# Nanobody variants against a Ditrysia ACB domain

The site on the ACB domain-containing protein from Ditrysia posed a problem of mixed chemistry. Its largely helical surface set positively charged side chains beside amides, aromatic rings and aliphatic groups, so a binder had to bury nonpolar surface without leaving polar groups unpaired.

Target sequence: MSLDEQFSKVSTSVRNWKTTPSNDENLALYSLYKQATIGDVNIAEPSGMVENAKFKAWSGRKGISQDDAKKQYIDLAEKLAPKYA

Starting nanobody (VHH, 125 residues): EVQLVESGGGLVQPGGSLRLSCAASGFDDPYYYISWVRQAPGKGLEWIGRITADGYARYNPSLKSLVTISRDNSKNTLYLQMNSLRAEDTATYYCARGDLLLDRNPYGPDGLLYWGQGTTVTVSS

All structures and effects on binding were computed, not measured. Residues were numbered sequentially along each chain, and each round mutated the best design so far.

In the starting model, binder Asp29 (CDR1) and Asp99 (CDR3) formed salt bridges with target Lys54, while binder Asp54 (CDR2) paired with target Arg15. Binder Pro30, Tyr31, Tyr56 and three leucines at positions 100 to 102 supplied the packing.

## CDR3 and the CDR2 flank

In round 1, L102F was a predicted gain for binding. Binder Leu102 had packed only against target Val50, whereas phenylalanine also reached target Asn23 and Leu27. The larger ring probably covered this helical patch more fully. Binder Arg104 also gained a hydrogen bond to the backbone of target Pro21, and the mutation was carried forward.

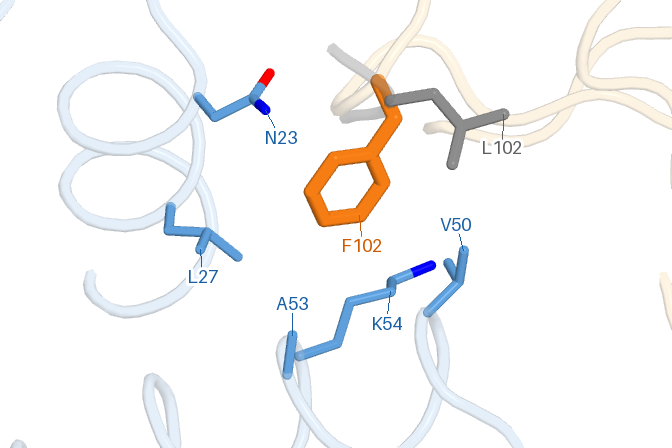
L102F near target Asn23, Leu27 and Val50, with the old side chain gray, the new one orange and target residues blue. Only one of the repeated predictions is pictured each time, with dashes for its possible hydrogen bonds; the description keeps to bonds found in a majority of the models.

According to the model, R58M in round 2 probably lowered affinity. Binder Arg58 had only grazed target Trp17, and the methionine variant could not be placed reliably. So slight a contact did not explain the loss. Arg58 was kept.

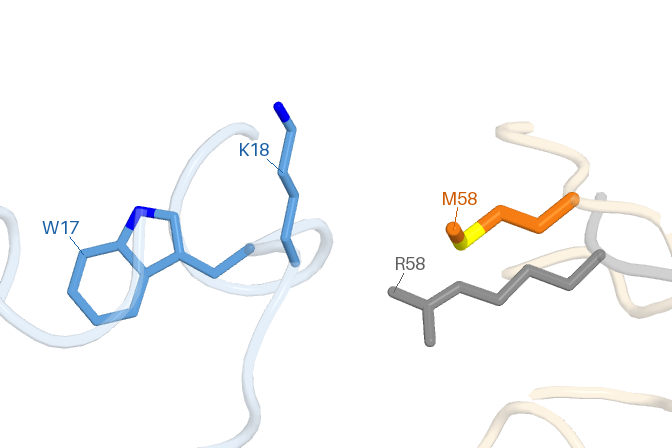
R58M beside target Trp17 and Lys18.

In round 3, Y56V/F102L was predicted to bind more weakly than the best design so far. Binder Val56 still lay against target Asn16, as tyrosine had, but Leu102 retained only target Val50, and binder Tyr114 lost its hydrogen bond to target Glu51. Given round 1, removal of the phenylalanine ring was a likely contributor. The pair was dropped.

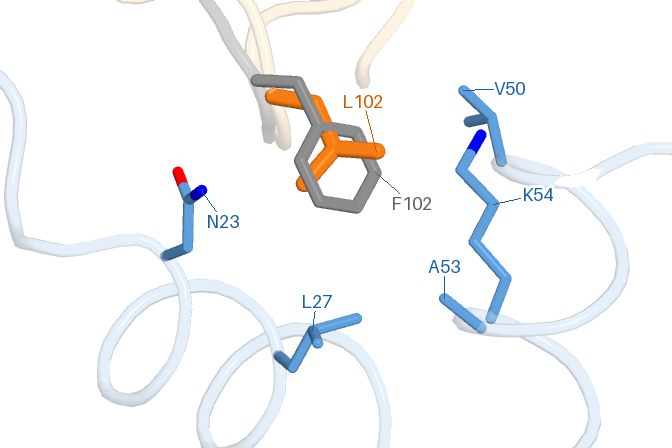
F102L among target Asn23, Leu27 and Val50.

The R104K mutation in round 4 seemed to do nothing to modelled binding. Lysine gave up the hydrogen bond from binder Arg104 to the backbone of target Pro21 and found no steady partner, suggesting that this bond was worth little. Arg104 stayed.

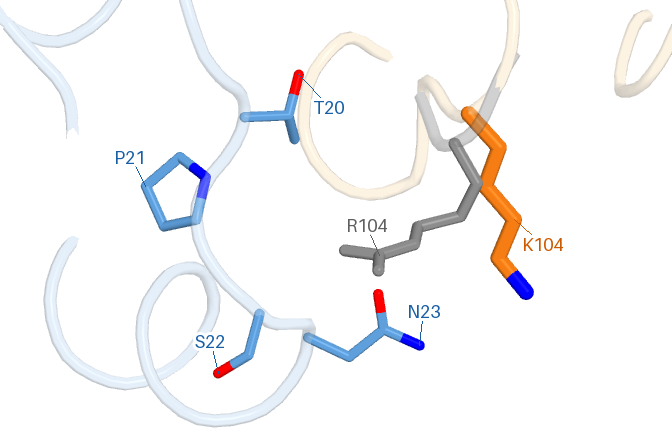
R104K beside target residues Thr20 to Asn23.

Round 5, Y56V/R104E, amounted to a gain in predicted binding. Binder Val56 only brushed target Asn16, where tyrosine had packed, and Glu104 exchanged the bond to target Pro21 for a light touch on target Asn23. Binder Asp29 moved its salt bridge from target Lys54 to Lys34. A more negative binder may have suited this basic site, but neither mutation was tested alone. Both were carried forward.

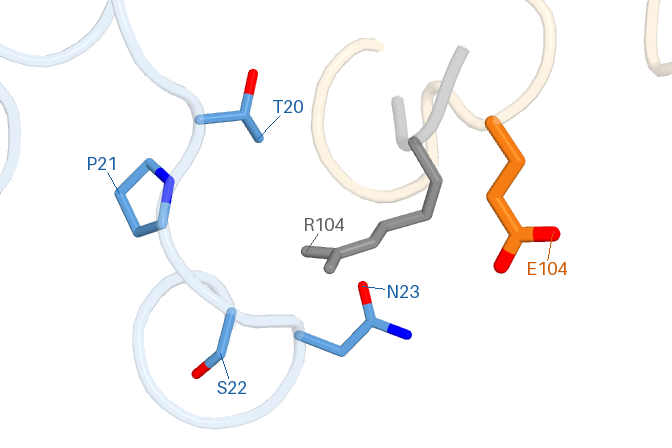
R104E near target Pro21 and Asn23.

## Loops around target Arg15, Lys34 and Lys54

By the model's estimate, D28E in round 6 probably cut affinity sharply. Binder Asp28 had formed a salt bridge with target Lys34, and the variant had no dependable binding geometry. Because glutamate preserved the charge, its extra methylene was the likely difficulty. Asp28 was retained.

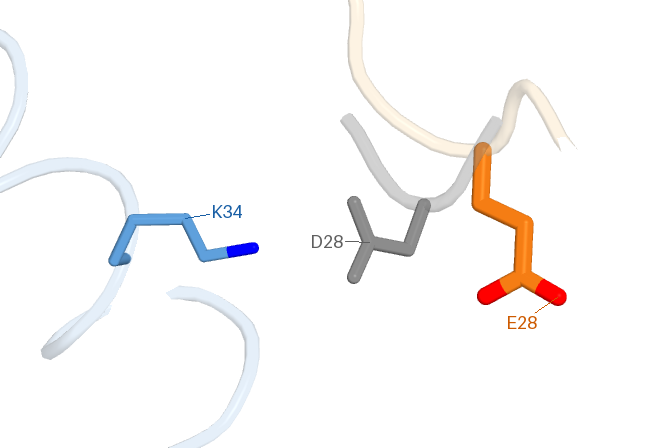
D28E laid onto the earlier design's pose, beside target Lys34.

Against the best design so far, D29I/R97L in round 7 was computed to be far weaker and was discarded. Binder Asp29 had packed and paired with target Lys34, while binder Arg97 had sat near the like charge of target Lys54. No reliable complex emerged. Losing the salt bridge may have outweighed any relief of repulsion, although the effects were not separated.

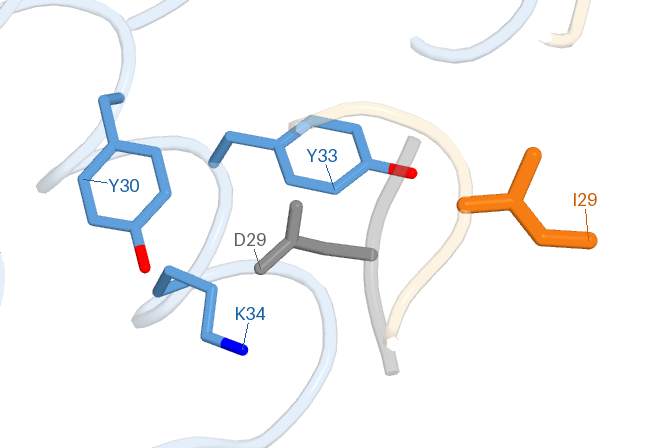
D29I overlaid on the earlier design's pose, with target Tyr30, Tyr33 and Lys34.

In round 8, V56K/L101Q appeared to hurt predicted binding badly. Binder Leu101 had rested against target Asn26, Tyr30 and Lys54, and binder Val56 had skimmed target Asn16. The variant's placement was uncertain. Either a polar amide in a packed position or an added positive charge could have been responsible, and neither was kept.

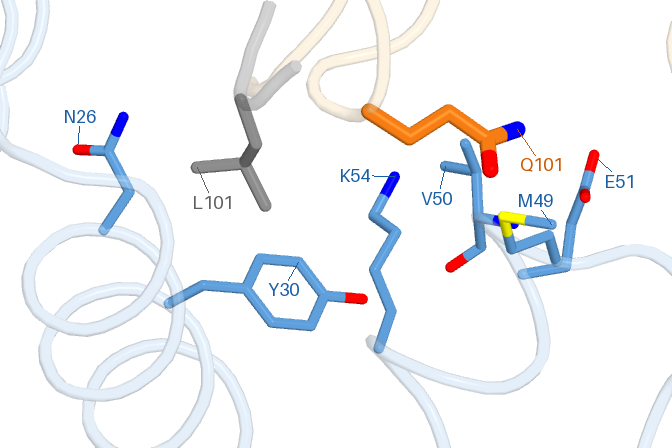
L101Q laid onto the earlier design's pose, among target Asn26, Tyr30 and Lys54.

Round 9, L100K, registered as a large loss for modelled binding. Binder Leu100 had made only marginal contact with target Arg15, yet the variant did not dock convincingly. Repulsion between lysine and that arginine was a plausible cause. Leu100 remained.

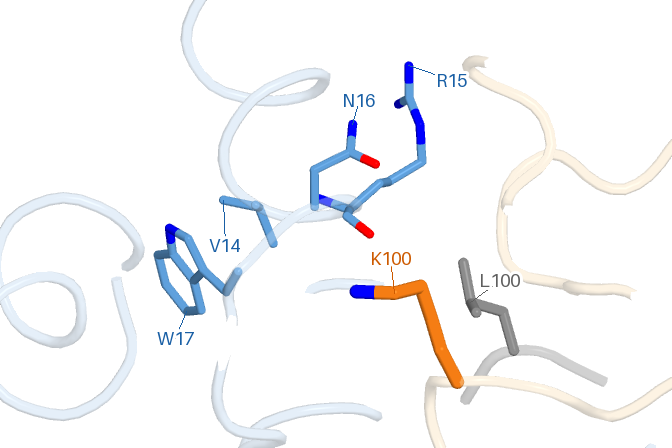
L100K near target Arg15, Asn16 and Trp17.

The model indicated that D29E/D54P in round 10 probably lowered affinity greatly. Binder Asp29 and Asp54 had formed salt bridges with target Lys34 and Arg15, respectively, and no trustworthy arrangement was found for the variant. One mutation lengthened an acid, while the other removed a charge and constrained the backbone. Either could have mattered, and both were rejected.

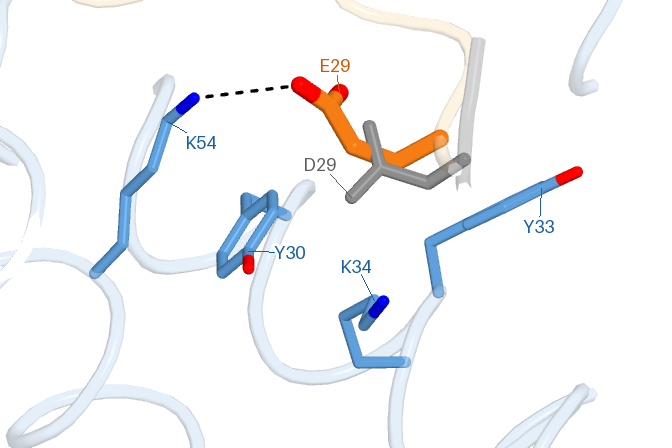
D29E with target Tyr30, Tyr33, Lys34 and Lys54.

In round 11, V56H/D99I was predicted to be much weaker than the best design so far and was set aside. Binder Asp99 had touched target Val50 and paired with target Lys54, whereas binder Val56 had scarcely met target Asn16. The new contacts could not be assigned. The lost salt bridge was the more obvious suspect, but its effect was not isolated.

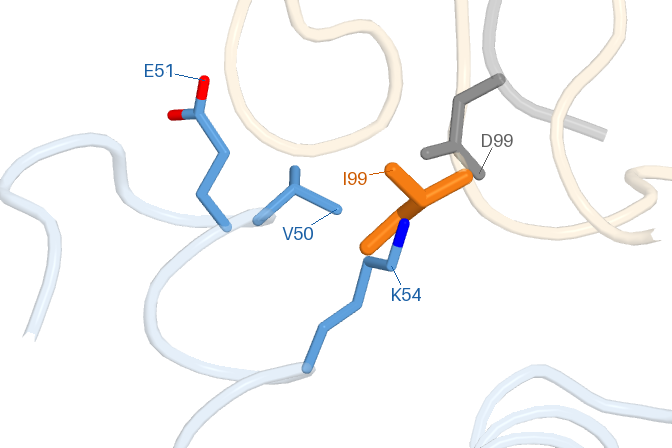
D99I beside target Val50, Glu51 and Lys54.

The D54H mutation in round 12 seemed to damage computed binding severely, leaving no well-defined complex. A bulkier, mostly neutral histidine presumably could not replace the salt bridge from binder Asp54 to target Arg15. This agreed with round 10, where the same acid had been removed. Asp54 was kept.

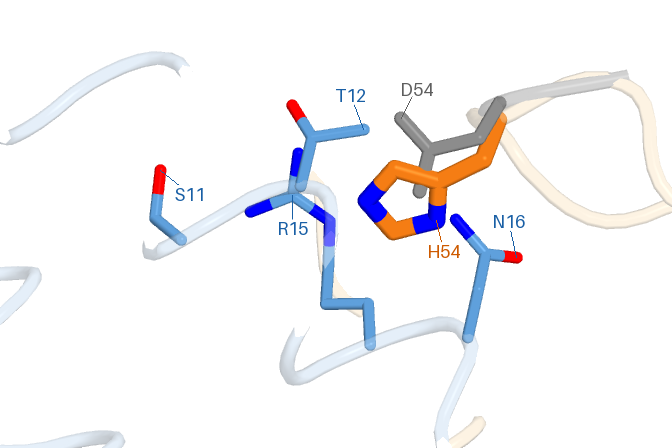
D54H overlaid on the earlier design's pose, near target Thr12, Arg15 and Asn16.

## Contacts around target Tyr30 and Tyr33

In round 13, P30V was a large predicted loss for binding. Binder Pro30 had nestled against target Arg15 and Tyr33, and the valine variant had no settled placement. Since valine is also small and nonpolar, the proline ring may have mattered for its shape or for restraining CDR1. Pro30 stayed.

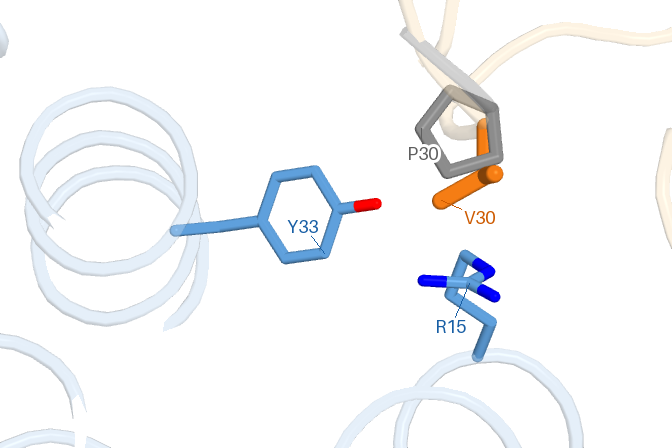
P30V laid onto the earlier design's pose, with target Arg15 and Tyr33.

As modelled, Y31W in round 14 probably left affinity unchanged. Tryptophan kept the contacts of binder Tyr31 with target Arg15, Tyr30 and Tyr33 and added target Leu29, while CDR2 gained contacts with target Thr12 and Asn16. The contacts did not explain why these additions brought no benefit. Tyr31 was retained.

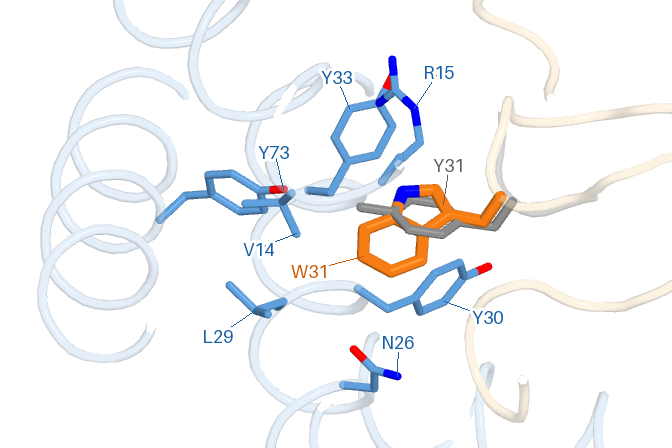
Y31W among target Arg15, Leu29, Tyr30 and Tyr33.

Compared with the best design so far, L101V in round 15 was predicted to bind far more strongly. Binder Val101 preserved the backbone hydrogen bond to target Asn26 and the packing against target Asn26, Tyr30 and Lys54, and it added target Leu27. Binder Tyr31 and Thr52 gained hydrogen bonds to target Tyr73 and Asn16, respectively, and binder Asp54 met target Thr12. The shorter, β-branched side chain may have let all three loops seat more closely. Val101 was carried forward.

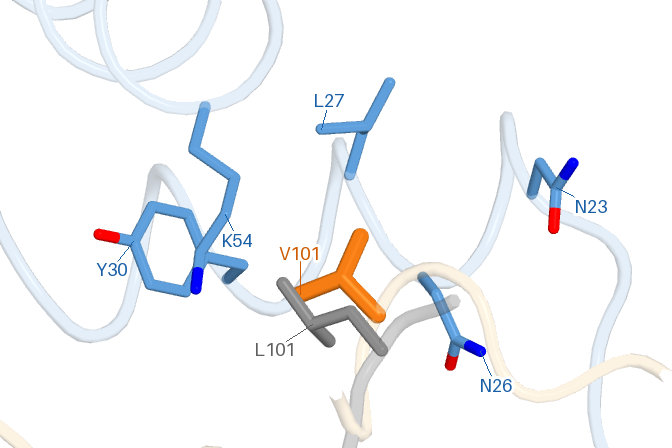
L101V among target Asn26, Leu27, Tyr30 and Lys54.

The D29I mutation, made alone in round 16, appeared to hurt modelled binding greatly and gave no credible complex. Binder Asp29 had held a hydrogen bond to target Tyr30 and a salt bridge with target Lys34. Isoleucine could supply neither, which probably explained the loss. Asp29 remained.

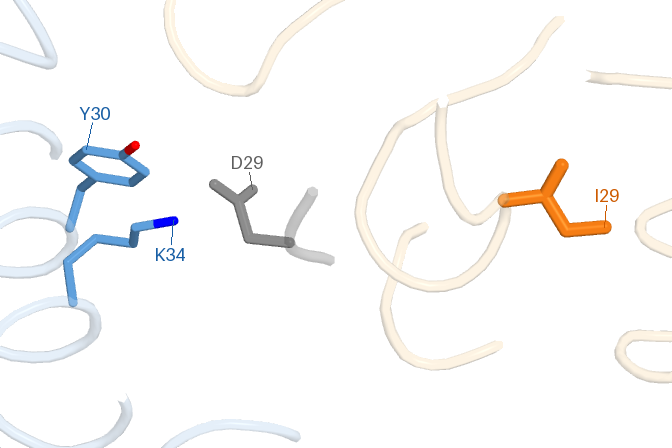
D29I overlaid on the earlier design's pose, beside target Tyr30 and Lys34.

## CDR3 beside target Asn23

Round 17, E104D, was neutral for predicted binding. Binder Glu104 had hydrogen-bonded to target Asn23, which the shorter aspartate hardly reached. As in round 4, a particular hydrogen bond from this position seemed dispensable. Glu104 was kept.

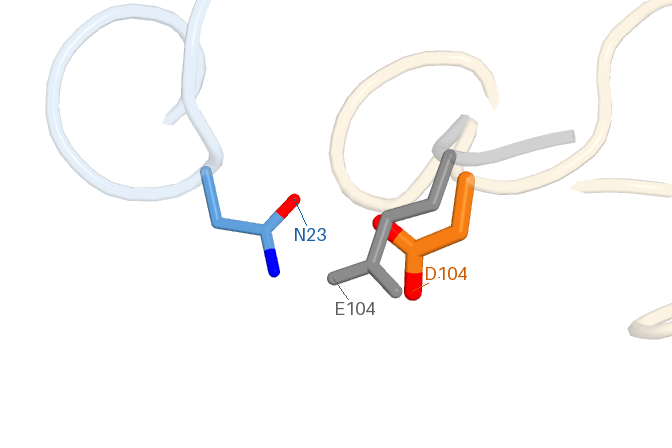
E104D beside target Asn23.

According to the model, F102G in round 18 probably reduced affinity steeply. Binder Phe102 had covered target Asn23, Leu27, Val50 and Ala53, whereas glycine only brushed Asn23. Hydrogen bonds from binder Arg58 to target Trp17 and from binder Val101 to target Asn26 disappeared, as did the packing of binder Asp103 against target Thr20. Glycine likely both uncovered the patch and loosened the loop, and it was not adopted.

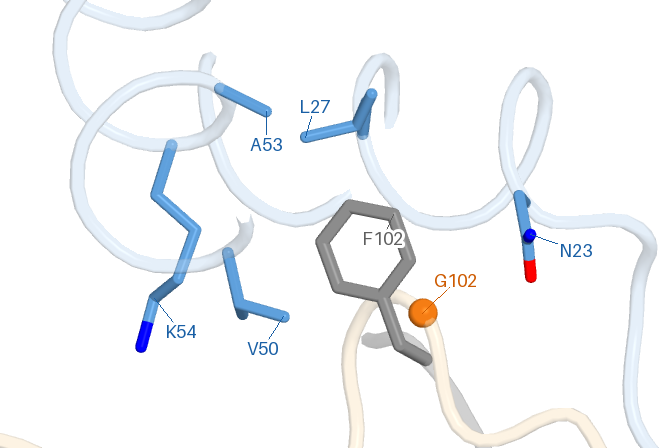
F102G among target Asn23, Leu27, Val50 and Ala53.

## The whole interface

The best design overall carried Y56V/L101V/F102/R104E changes at four positions, with Phe102 arising from L102F, and was predicted to bind far better than the start.

Its sequence: EVQLVESGGGLVQPGGSLRLSCAASGFDDPYYYISWVRQAPGKGLEWIGRITADGVARYNPSLKSLVTISRDNSKNTLYLQMNSLRAEDTATYYCARGDLVFDENPYGPDGLLYWGQGTTVTVSS

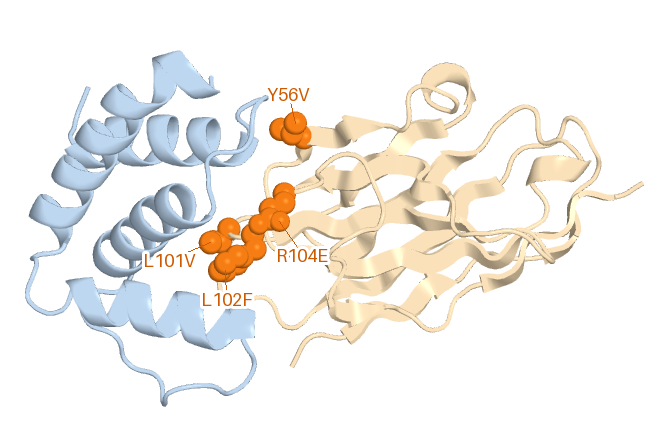
The final complex, with the target pale blue, the binder pale orange and side chains that differ from the start as orange spheres.

The predictions favored short acids facing the target's positive charges: binder Asp28 and Asp29 near target Lys34, binder Asp54 at target Arg15 and, on the evidence of a double mutation, binder Asp99 at target Lys54. For packing, they favored proline at binder position 30, tyrosine or tryptophan at 31, leucine over lysine at 100, a compact valine at 101 and a phenylalanine at 102 spanning target Leu27 and Val50. Arginine was preferred to methionine at binder position 58. Position 104 accepted either acid, although the benefit of an acid there was never separated from that of Val56.

The predictions disfavored removing or lengthening the salt-bridging aspartates, placing a positive charge beside target Arg15, replacing the CDR1 proline with valine, and shrinking the aromatic side chain at binder position 102.